Biochemist: Which surface does this minibinder cover on its target, a DUF2513 domain-containing protein from Bifidobacterium?

Target: MRRDMDLVRRILLEVGDSDLPLDASVLVTDESPFEQVAYHIDLIGQAGLAQVDVSRMIGGRIVRASVGPLTWEGNDFLDAIRDDTVWSGAKTRIAKTVGSATLDTVKALAVRVATDMLMQ

Starting binder: SRRKRELGRQTMAVYEEIVRLFYGFMAYADEHGASPEERAAFRARRRALVRRWRRLRRLYRAA

Predicted structure:
Amino acid sequence: MRRDMDLVRRILLEVGDSDLPLDASVLVTDESPFEQVAYHIDLIGQAGLAQVDVSRMIGGRIVRASVGPLTWEGNDFLDAIRDDTVWSGAKTRIAKTVGSATLDTVKALAVRVATDMLMQ
Amino acid sequence: SRRKRELGRQTMAVYEEIVRLFYGFMAYADEHGASPEERAAFRARRRALVRRWRRLRRLYRAA
């Protein structure tokens, strides 16, 4: 299943705007079906950006997922990427440097891009 | 405030409806199968509820 960094950003933005954890069912779109959303919730948890609750069947398929609240690191990351220009710059620099990016790489570069913009 | 509490209650009620609709439909489809027409109706209802939930959440935060 392919990592989609724009989906990660959308999920974090939704969680950051919420007082409560969000179930995957409110995050599903025509473009992002349940399996894709649940996979990215699990990745967000593994990256330490949010608390997650993932339920699996025997065999490992995710059948329920919720995400939130954001961790301290998750809030910092979200603050850095909230600006669309910073986000686009981070994705572009990652694509030029390393090809497919990991979530940790995107986080580090987004913070650097935001810092560079604030120092202007 | 009374307005903020009411909006919070309404936001939660719509959120809970989305969750029940989604997993209820998934269970139905797993047990019986679902026609393209039934899937389209489910998607349309879910989209409408999510739009309403997002609007209520915005109002709640602003109140």
């Amino acid at each position: 299943m392919r990592r989609d960094m724009d989906l990660v950003r959308r999920i974090l933005l939704e969680v950051g705007d919420s007082d409560l954890p969000l179930d995957a069912s409110v995050l599903v779109t025509d473009e992002s079906p349940f399996e894709q959303v649940a996979y990215h919730i699990d990745l967000i948890g593994q990256a330490g950006l949010a608390q997650v609750d993932v339920s699996r069947m025997i065999g490992g398929r995710i059948v329920r997922a919720s995400v939130g609240p954001l961790t301290w690191e998750g809030n910092d990351f979200l603050d850095a990427i909230r600006d669309d220009t910073v986000w686009s710059g981070a994705k572009t620099r990652i694509a030029k440097t390393v090809g497919s990016a990991t979530l940790d790489t995107v986080k580090a570069l987004a913070v650097r891009v935001a810092t560079d913009m604030l120092m202007q | 405030s009374r307005r903020k509490r009411e909006l919070g209650r309404q936001t939660m009620a719509v959120y809970e409806e989305i969750v029940r609709l989604f997993y209820g439909f998934m269970a139905y489809a797993d047990e019986h199968g679902a026609s393209p027409e039934e899937r389209a109706a489910f998607r349309a209802r879910r989209r409408a509820l999510v739009r309403r939930w997002r609007r209520l959440r915005r109002l709640y935060r602003a109140a």

Structural biologist: Its two helices lie over the target's helices and loops from about Glu14 to Phe34. There, nonpolar Leu22, Val26, Val28 and Phe34 sit among acidic residues such as Glu14, Asp23 and Asp30. Every structure and outcome we discuss is computed, not measured.

Biochemist: Does the binder replacement Ile18→Ser impair binding?

Structural biologist: No, predicted binding improves greatly, and this becomes the best design so far. Ile18, in the first helix, rests against target Val26. Serine hardly reaches it, and binder Tyr15 also loses contact with target Leu22. These losses don't explain the gain.

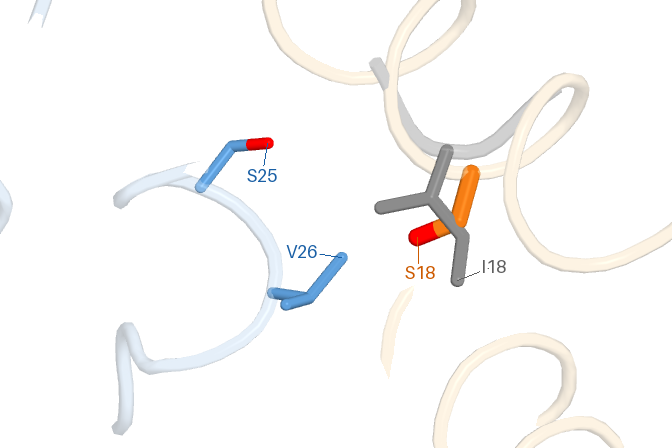
Ile18→Ser beside target Ser25 and Val26, with the old side chain gray, the new one orange and target residues blue. Only one of the repeated predictions is pictured each time, with dashes for its possible hydrogen bonds; the text goes by what most predictions agree on, which may be fewer bonds.

Biochemist: What does Tyr23→Glu/Arg61→Asn do to the interaction?

Structural biologist: It loosens the predicted interaction severely, leaving no reliable placement for the binder. Tyr23 hydrogen-bonds to target Asp23 and lies against Asp23, Ser25, Phe34 and Arg64. Binder Arg61, near the end of the second helix, bonds to the backbone of target Asp17. Trading a ring for a negative charge beside Asp23 looks unfavorable, but this step cannot separate the two replacements.

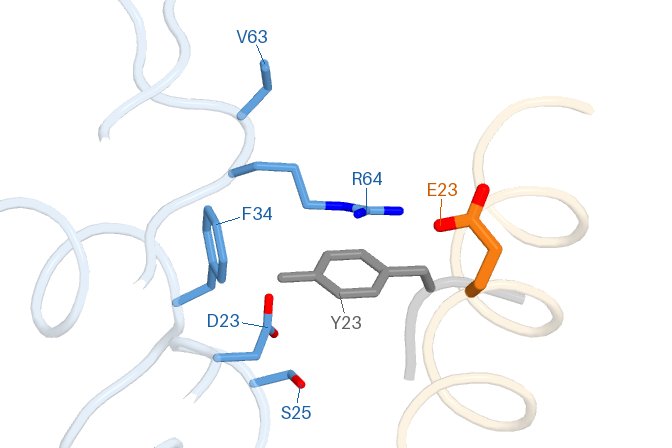
Tyr23→Glu overlaid on the earlier pose, with target Asp23, Ser25, Phe34 and Arg64.

Biochemist: Does Arg54→Leu weaken or strengthen binding?

Structural biologist: Neither; modelled binding is steady, and arginine stays. From the second helix it forms a salt bridge with target Glu14, which leucine only grazes. That bridge seems dispensable, perhaps because binder Arg57 also pairs with Glu14.

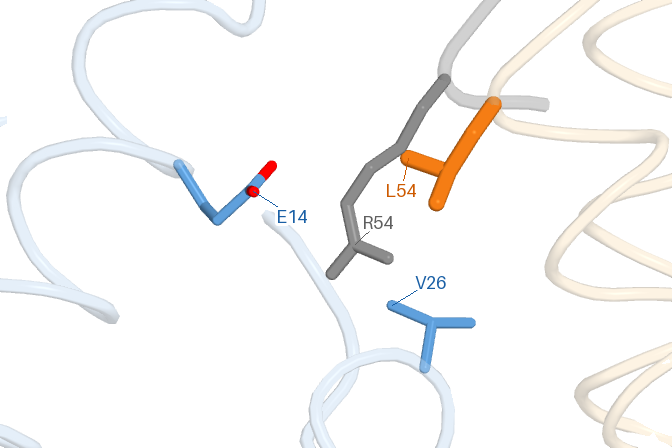
Arg54→Leu with target Glu14 and Val26.

Biochemist: Does Val19→Phe make the binder stick better?

Structural biologist: No, predicted binding is far worse. Val19, in the first helix, sits against target Asp23, and with phenylalanine no dependable pose emerges. A large ring probably cannot fit where the compact valine meets this loop.

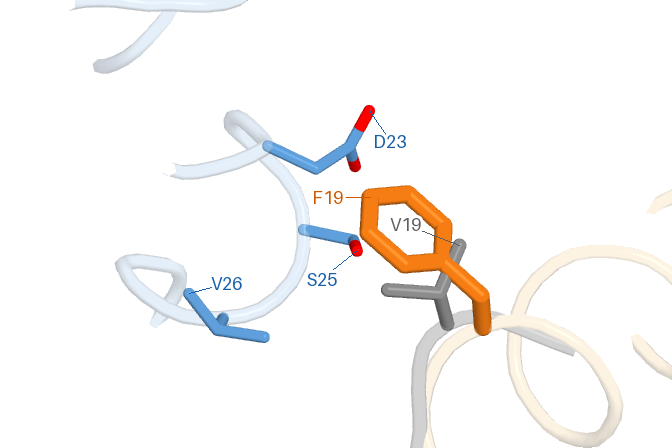
Val19→Phe overlaid on the earlier pose, with target Asp23, Ser25 and Val26.

Biochemist: Does Arg57→Tyr impair binding?

Structural biologist: Yes, computed binding is badly impaired. Arg57, in the second helix, makes a salt bridge with target Glu14, hydrogen-bonds to its backbone and touches Asp17. Tyrosine instead meets target Ser18 and bonds to the backbone of Asp19, while binder Arg61 stops packing against Asp17. The new contacts apparently cannot make up for a positive charge at this acidic patch.

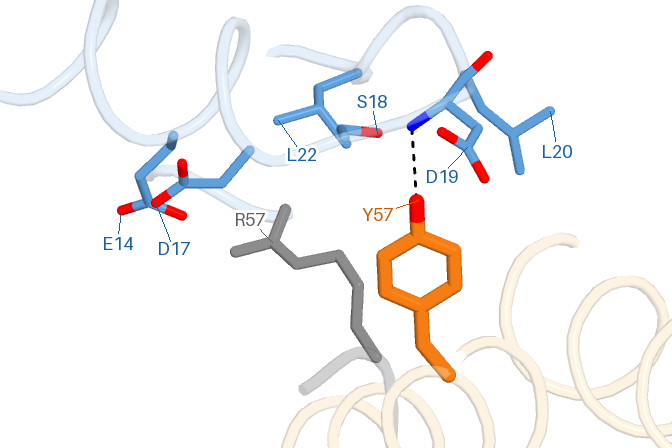
Arg57→Tyr with target Glu14, Asp17, Ser18 and Asp19.

Biochemist: Tell me what Arg46→His/Arg54→His does to the interaction.

Structural biologist: It tightens the predicted interaction, and both histidines enter the best design so far. In the second helix, Arg46 lies against target Val28 and bonds to its backbone, whereas His46 bonds to the backbone of target Ser25. His54 gives up the bridge to target Glu14, and binder Arg61 loses its packing against Asp17. A shorter hydrogen-bonding side chain may suit position 46, but neither histidine appears alone, so the credit belongs to the pair.

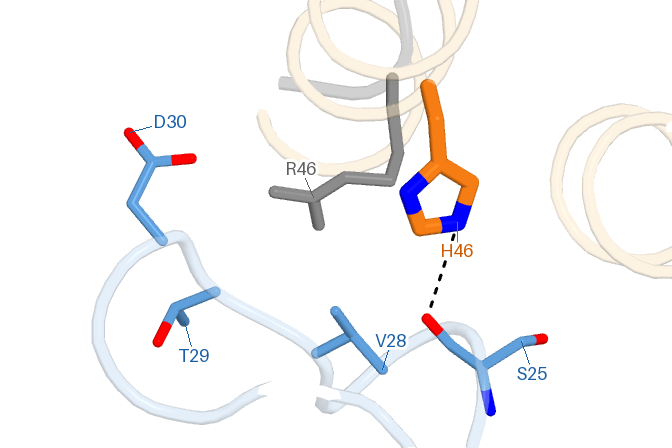
Arg46→His with target Ser25, Val28, Thr29 and Asp30.

Biochemist: Does Tyr15→Val/Trp53→Phe weaken or strengthen binding?

Structural biologist: It weakens predicted binding sharply, and the binder's position becomes uncertain. Tyr15, in the first helix, bonds to the backbone of target Asp23 and touches Val26. Trp53, in the second, covers target Leu22 and Val26. Shrinking both probably leaves this nonpolar patch poorly covered, and valine cannot supply the hydrogen bond, though each replacement's share is unknown.

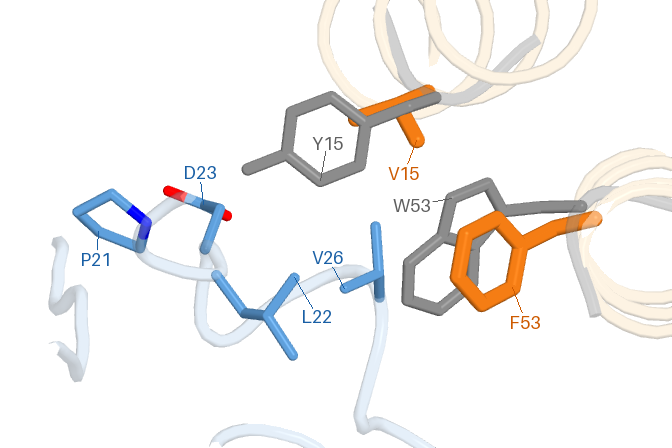
Tyr15→Val/Trp53→Phe overlaid on the earlier pose, with target Pro21, Leu22, Asp23 and Val26.

Biochemist: In your view, does Phe22→Tyr make the binder stick better?

Structural biologist: No, expected binding stays roughly where it is, so phenylalanine remains. Phe22, in the first helix, nestles against target Ser25, Val28 and Phe34. Tyrosine keeps Ser25 and Phe34 but loses Val28, while binder Met12 and Arg61 pick up contacts with target Leu20 and Asp17, respectively. The shared ring seems to do the work, with the hydroxyl tolerated.

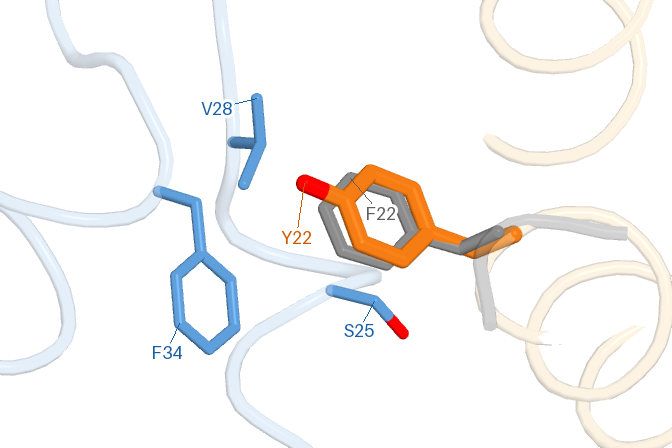
Phe22→Tyr with target Ser25, Val28 and Phe34.

Biochemist: Does Ser18→Glu/Phe22→Tyr impair binding?

Structural biologist: Yes, modelled binding suffers heavily, with no trustworthy pose. Beforehand, binder Ser18 just brushes target Val26, and Phe22 meets Ser25, Val28 and Phe34. Since Phe22→Tyr alone changes little, glutamate is the likely cause, at least in this pairing. It would bring a charge close to nonpolar Val26, on an already acidic surface.

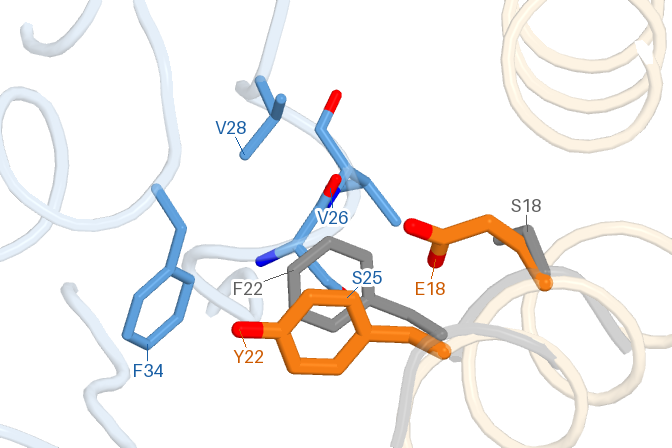
Ser18→Glu/Phe22→Tyr overlaid on the earlier pose, with target Ser25, Val26, Val28 and Phe34.

Biochemist: What does Tyr15→Lys do to the interaction?

Structural biologist: It loosens the computed interaction greatly. Tyrosine's backbone bond to target Asp23 and its packing against Val26 give way to a bond from lysine to the backbone of target Pro21. This suggests that a hydrogen-bond donor is not enough here: the ring both covers nonpolar surface and holds the hydroxyl in place.

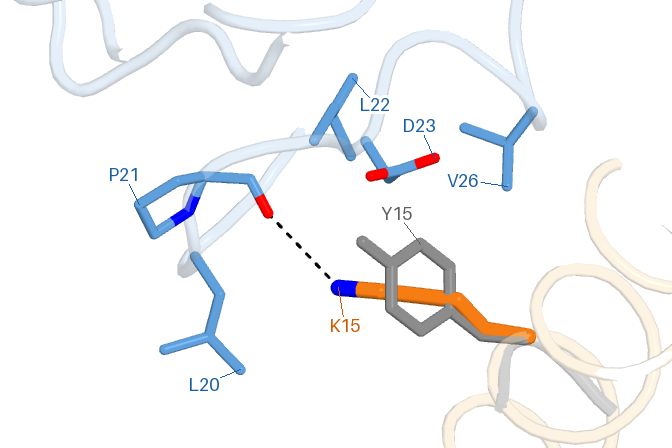
Tyr15→Lys with target Pro21, Leu22, Asp23 and Val26.

Biochemist: Does Ser18→Ile weaken or strengthen binding?

Structural biologist: It strengthens predicted binding, and isoleucine returns in the best design so far. Where serine scarcely reaches target Val26, isoleucine presses against both Ser25 and Val26. Binder Tyr15 regains target Leu22, and His46 now touches Val28. Fuller packing may help, yet the opposite replacement is strongly favored in the first step. The backgrounds differ by the two histidines, so the preference appears to depend on context, for reasons the contacts don't reveal.

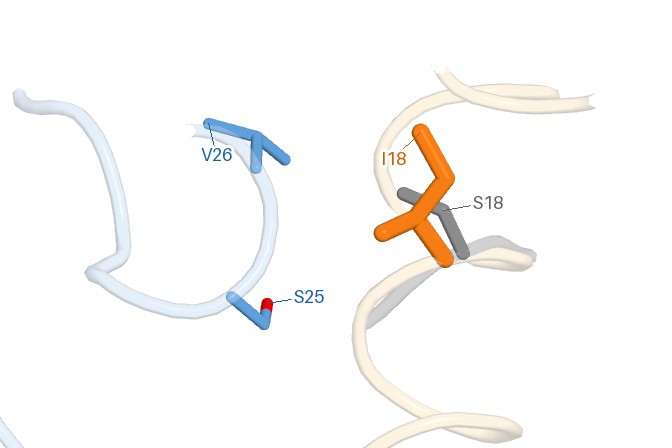
Ser18→Ile with target Ser25 and Val26.

Biochemist: Does Phe22→Gln make the binder stick better?

Structural biologist: No, it makes predicted binding much worse. The ring that lies against target Ser25, Val28 and Phe34 is gone, and the binder has no convincing placement. A polar amide is presumably a poor partner for this largely nonpolar spot.

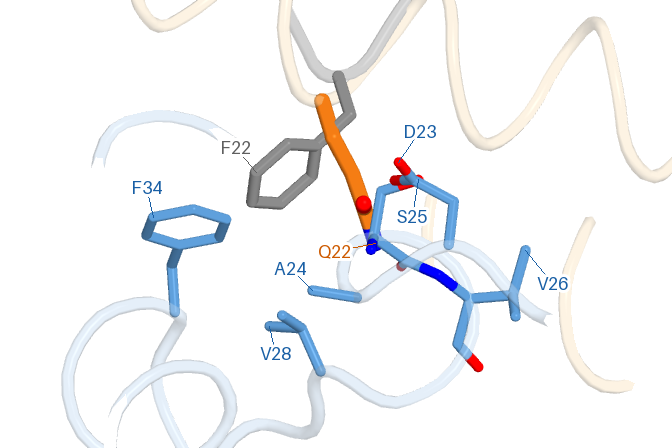
Phe22→Gln overlaid on the earlier pose, with target Ser25, Val28 and Phe34.

Biochemist: Does Phe22→Lys/Tyr60→Asn impair binding?

Structural biologist: Yes, modelled binding is impaired. Lys22 keeps contact with target Ser25 and Phe34, perhaps through its hydrocarbon stem, but loses Val28. Tyr60, in the second helix, only skims target Asp19, and asparagine finds no consistent partner. Binder Tyr23 also loses target Ser25, while a salt bridge appears between binder Asp30 and target Arg61. I suspect the missing ring at position 22, though the two replacements aren't separated.

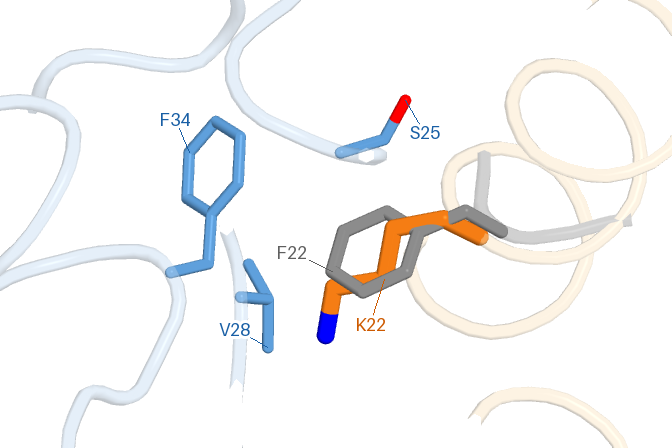
Phe22→Lys with target Ser25, Val28 and Phe34.

Biochemist: Tell me what Trp53→Met does to the interaction.

Structural biologist: It loosens the predicted interaction drastically. Tryptophan spans target Leu22 and Val26, whereas the methionine variant cannot be placed with confidence. Methionine is nonpolar too, so the breadth and rigidity of the indole ring probably matter.

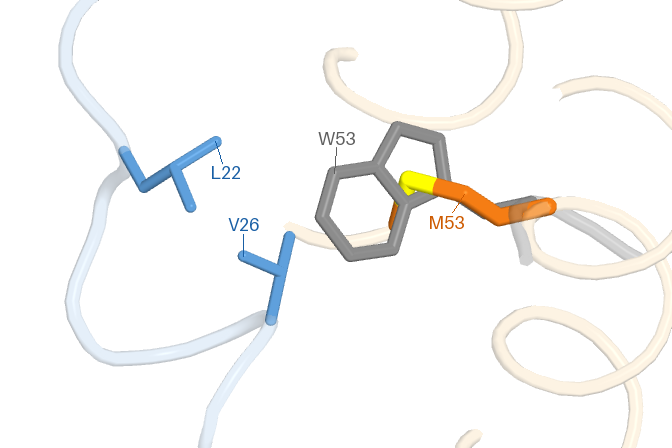
Trp53→Met overlaid on the earlier pose, with target Leu22 and Val26.

Biochemist: Does Tyr60→Lys weaken or strengthen binding?

Structural biologist: Neither; computed binding holds steady, and tyrosine stays. Lysine turns a glancing contact with target Asp19 into a salt bridge. At the edge of the interface, water may compete well enough for both charges that pairing them gains little.

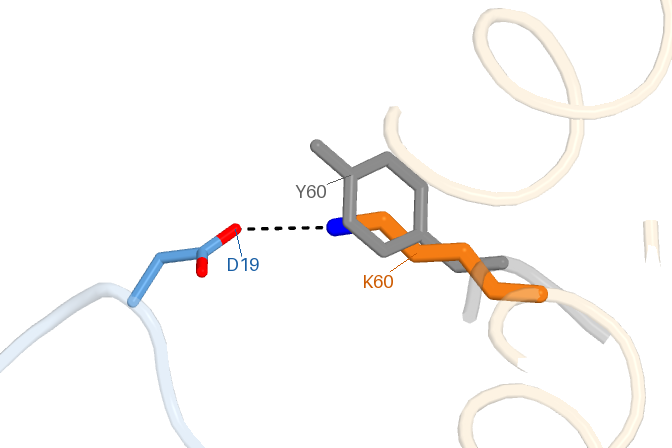
Tyr60→Lys with target Asp19.

Biochemist: Does Val50→Lys make the binder stick better?

Structural biologist: No, predicted binding is about the same, so valine is kept. Val50, in the second helix, makes only marginal contact with target Val26. Lysine lies along that residue and hydrogen-bonds to the backbone of Val28. The cost of confining a flexible, charged side chain may cancel the benefit.

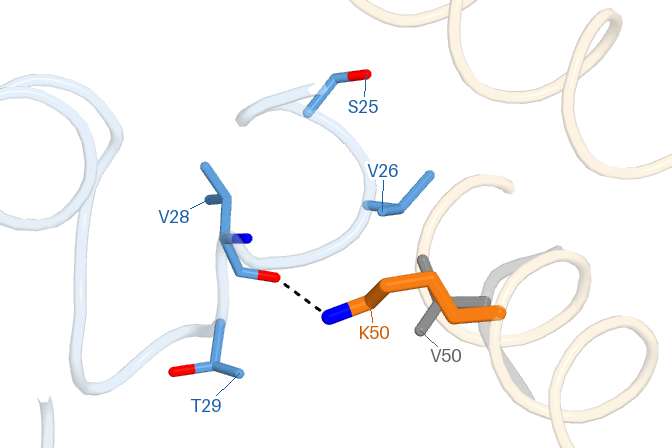
Val50→Lys with target Ser25, Val26, Val28 and Thr29.

Biochemist: Which design ranks highest overall?

Structural biologist: The one reached with Ser18→Ile. It differs from the start only by Arg46→His/Arg54→His and is predicted to bind far better, with a confidently modelled interface.

Its sequence is: SRRKRELGRQTMAVYEEIVRLFYGFMAYADEHGASPEERAAFRARHRALVRRWHRLRRLYRAA

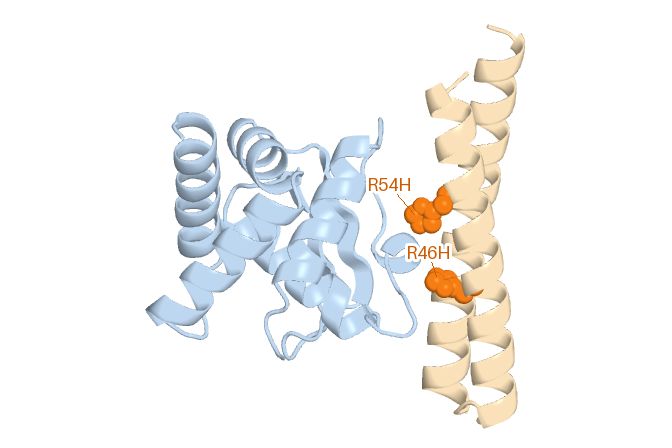
The whole final complex, with the target pale blue, the binder pale orange and the Arg46→His/Arg54→His side chains as orange spheres.

Biochemist: So what does this target want from a binder?

Structural biologist: The predictions favor an aromatic core. Binder Tyr15 and Trp53 cover target Leu22 and Val26, with Tyr15 also bonding to the Asp23 backbone, and phenylalanine or tyrosine at binder position 22 meets target Ser25 and Phe34. Binder Tyr23 bonds to target Asp23, though the evidence for keeping it comes from a paired replacement.

Around that core, they favor a compact valine at binder position 19, Arg57 against target Glu14, and histidines together at 46 and 54. With those histidines, isoleucine beats serine at binder position 18, while with the original arginines serine wins.

They argue against giving up the core rings, adding bulk at 19, trading Arg57 for tyrosine and, probably, placing an acid at 18. Extra polar contacts from lysine at 50 or 60 bring no notable predicted gain.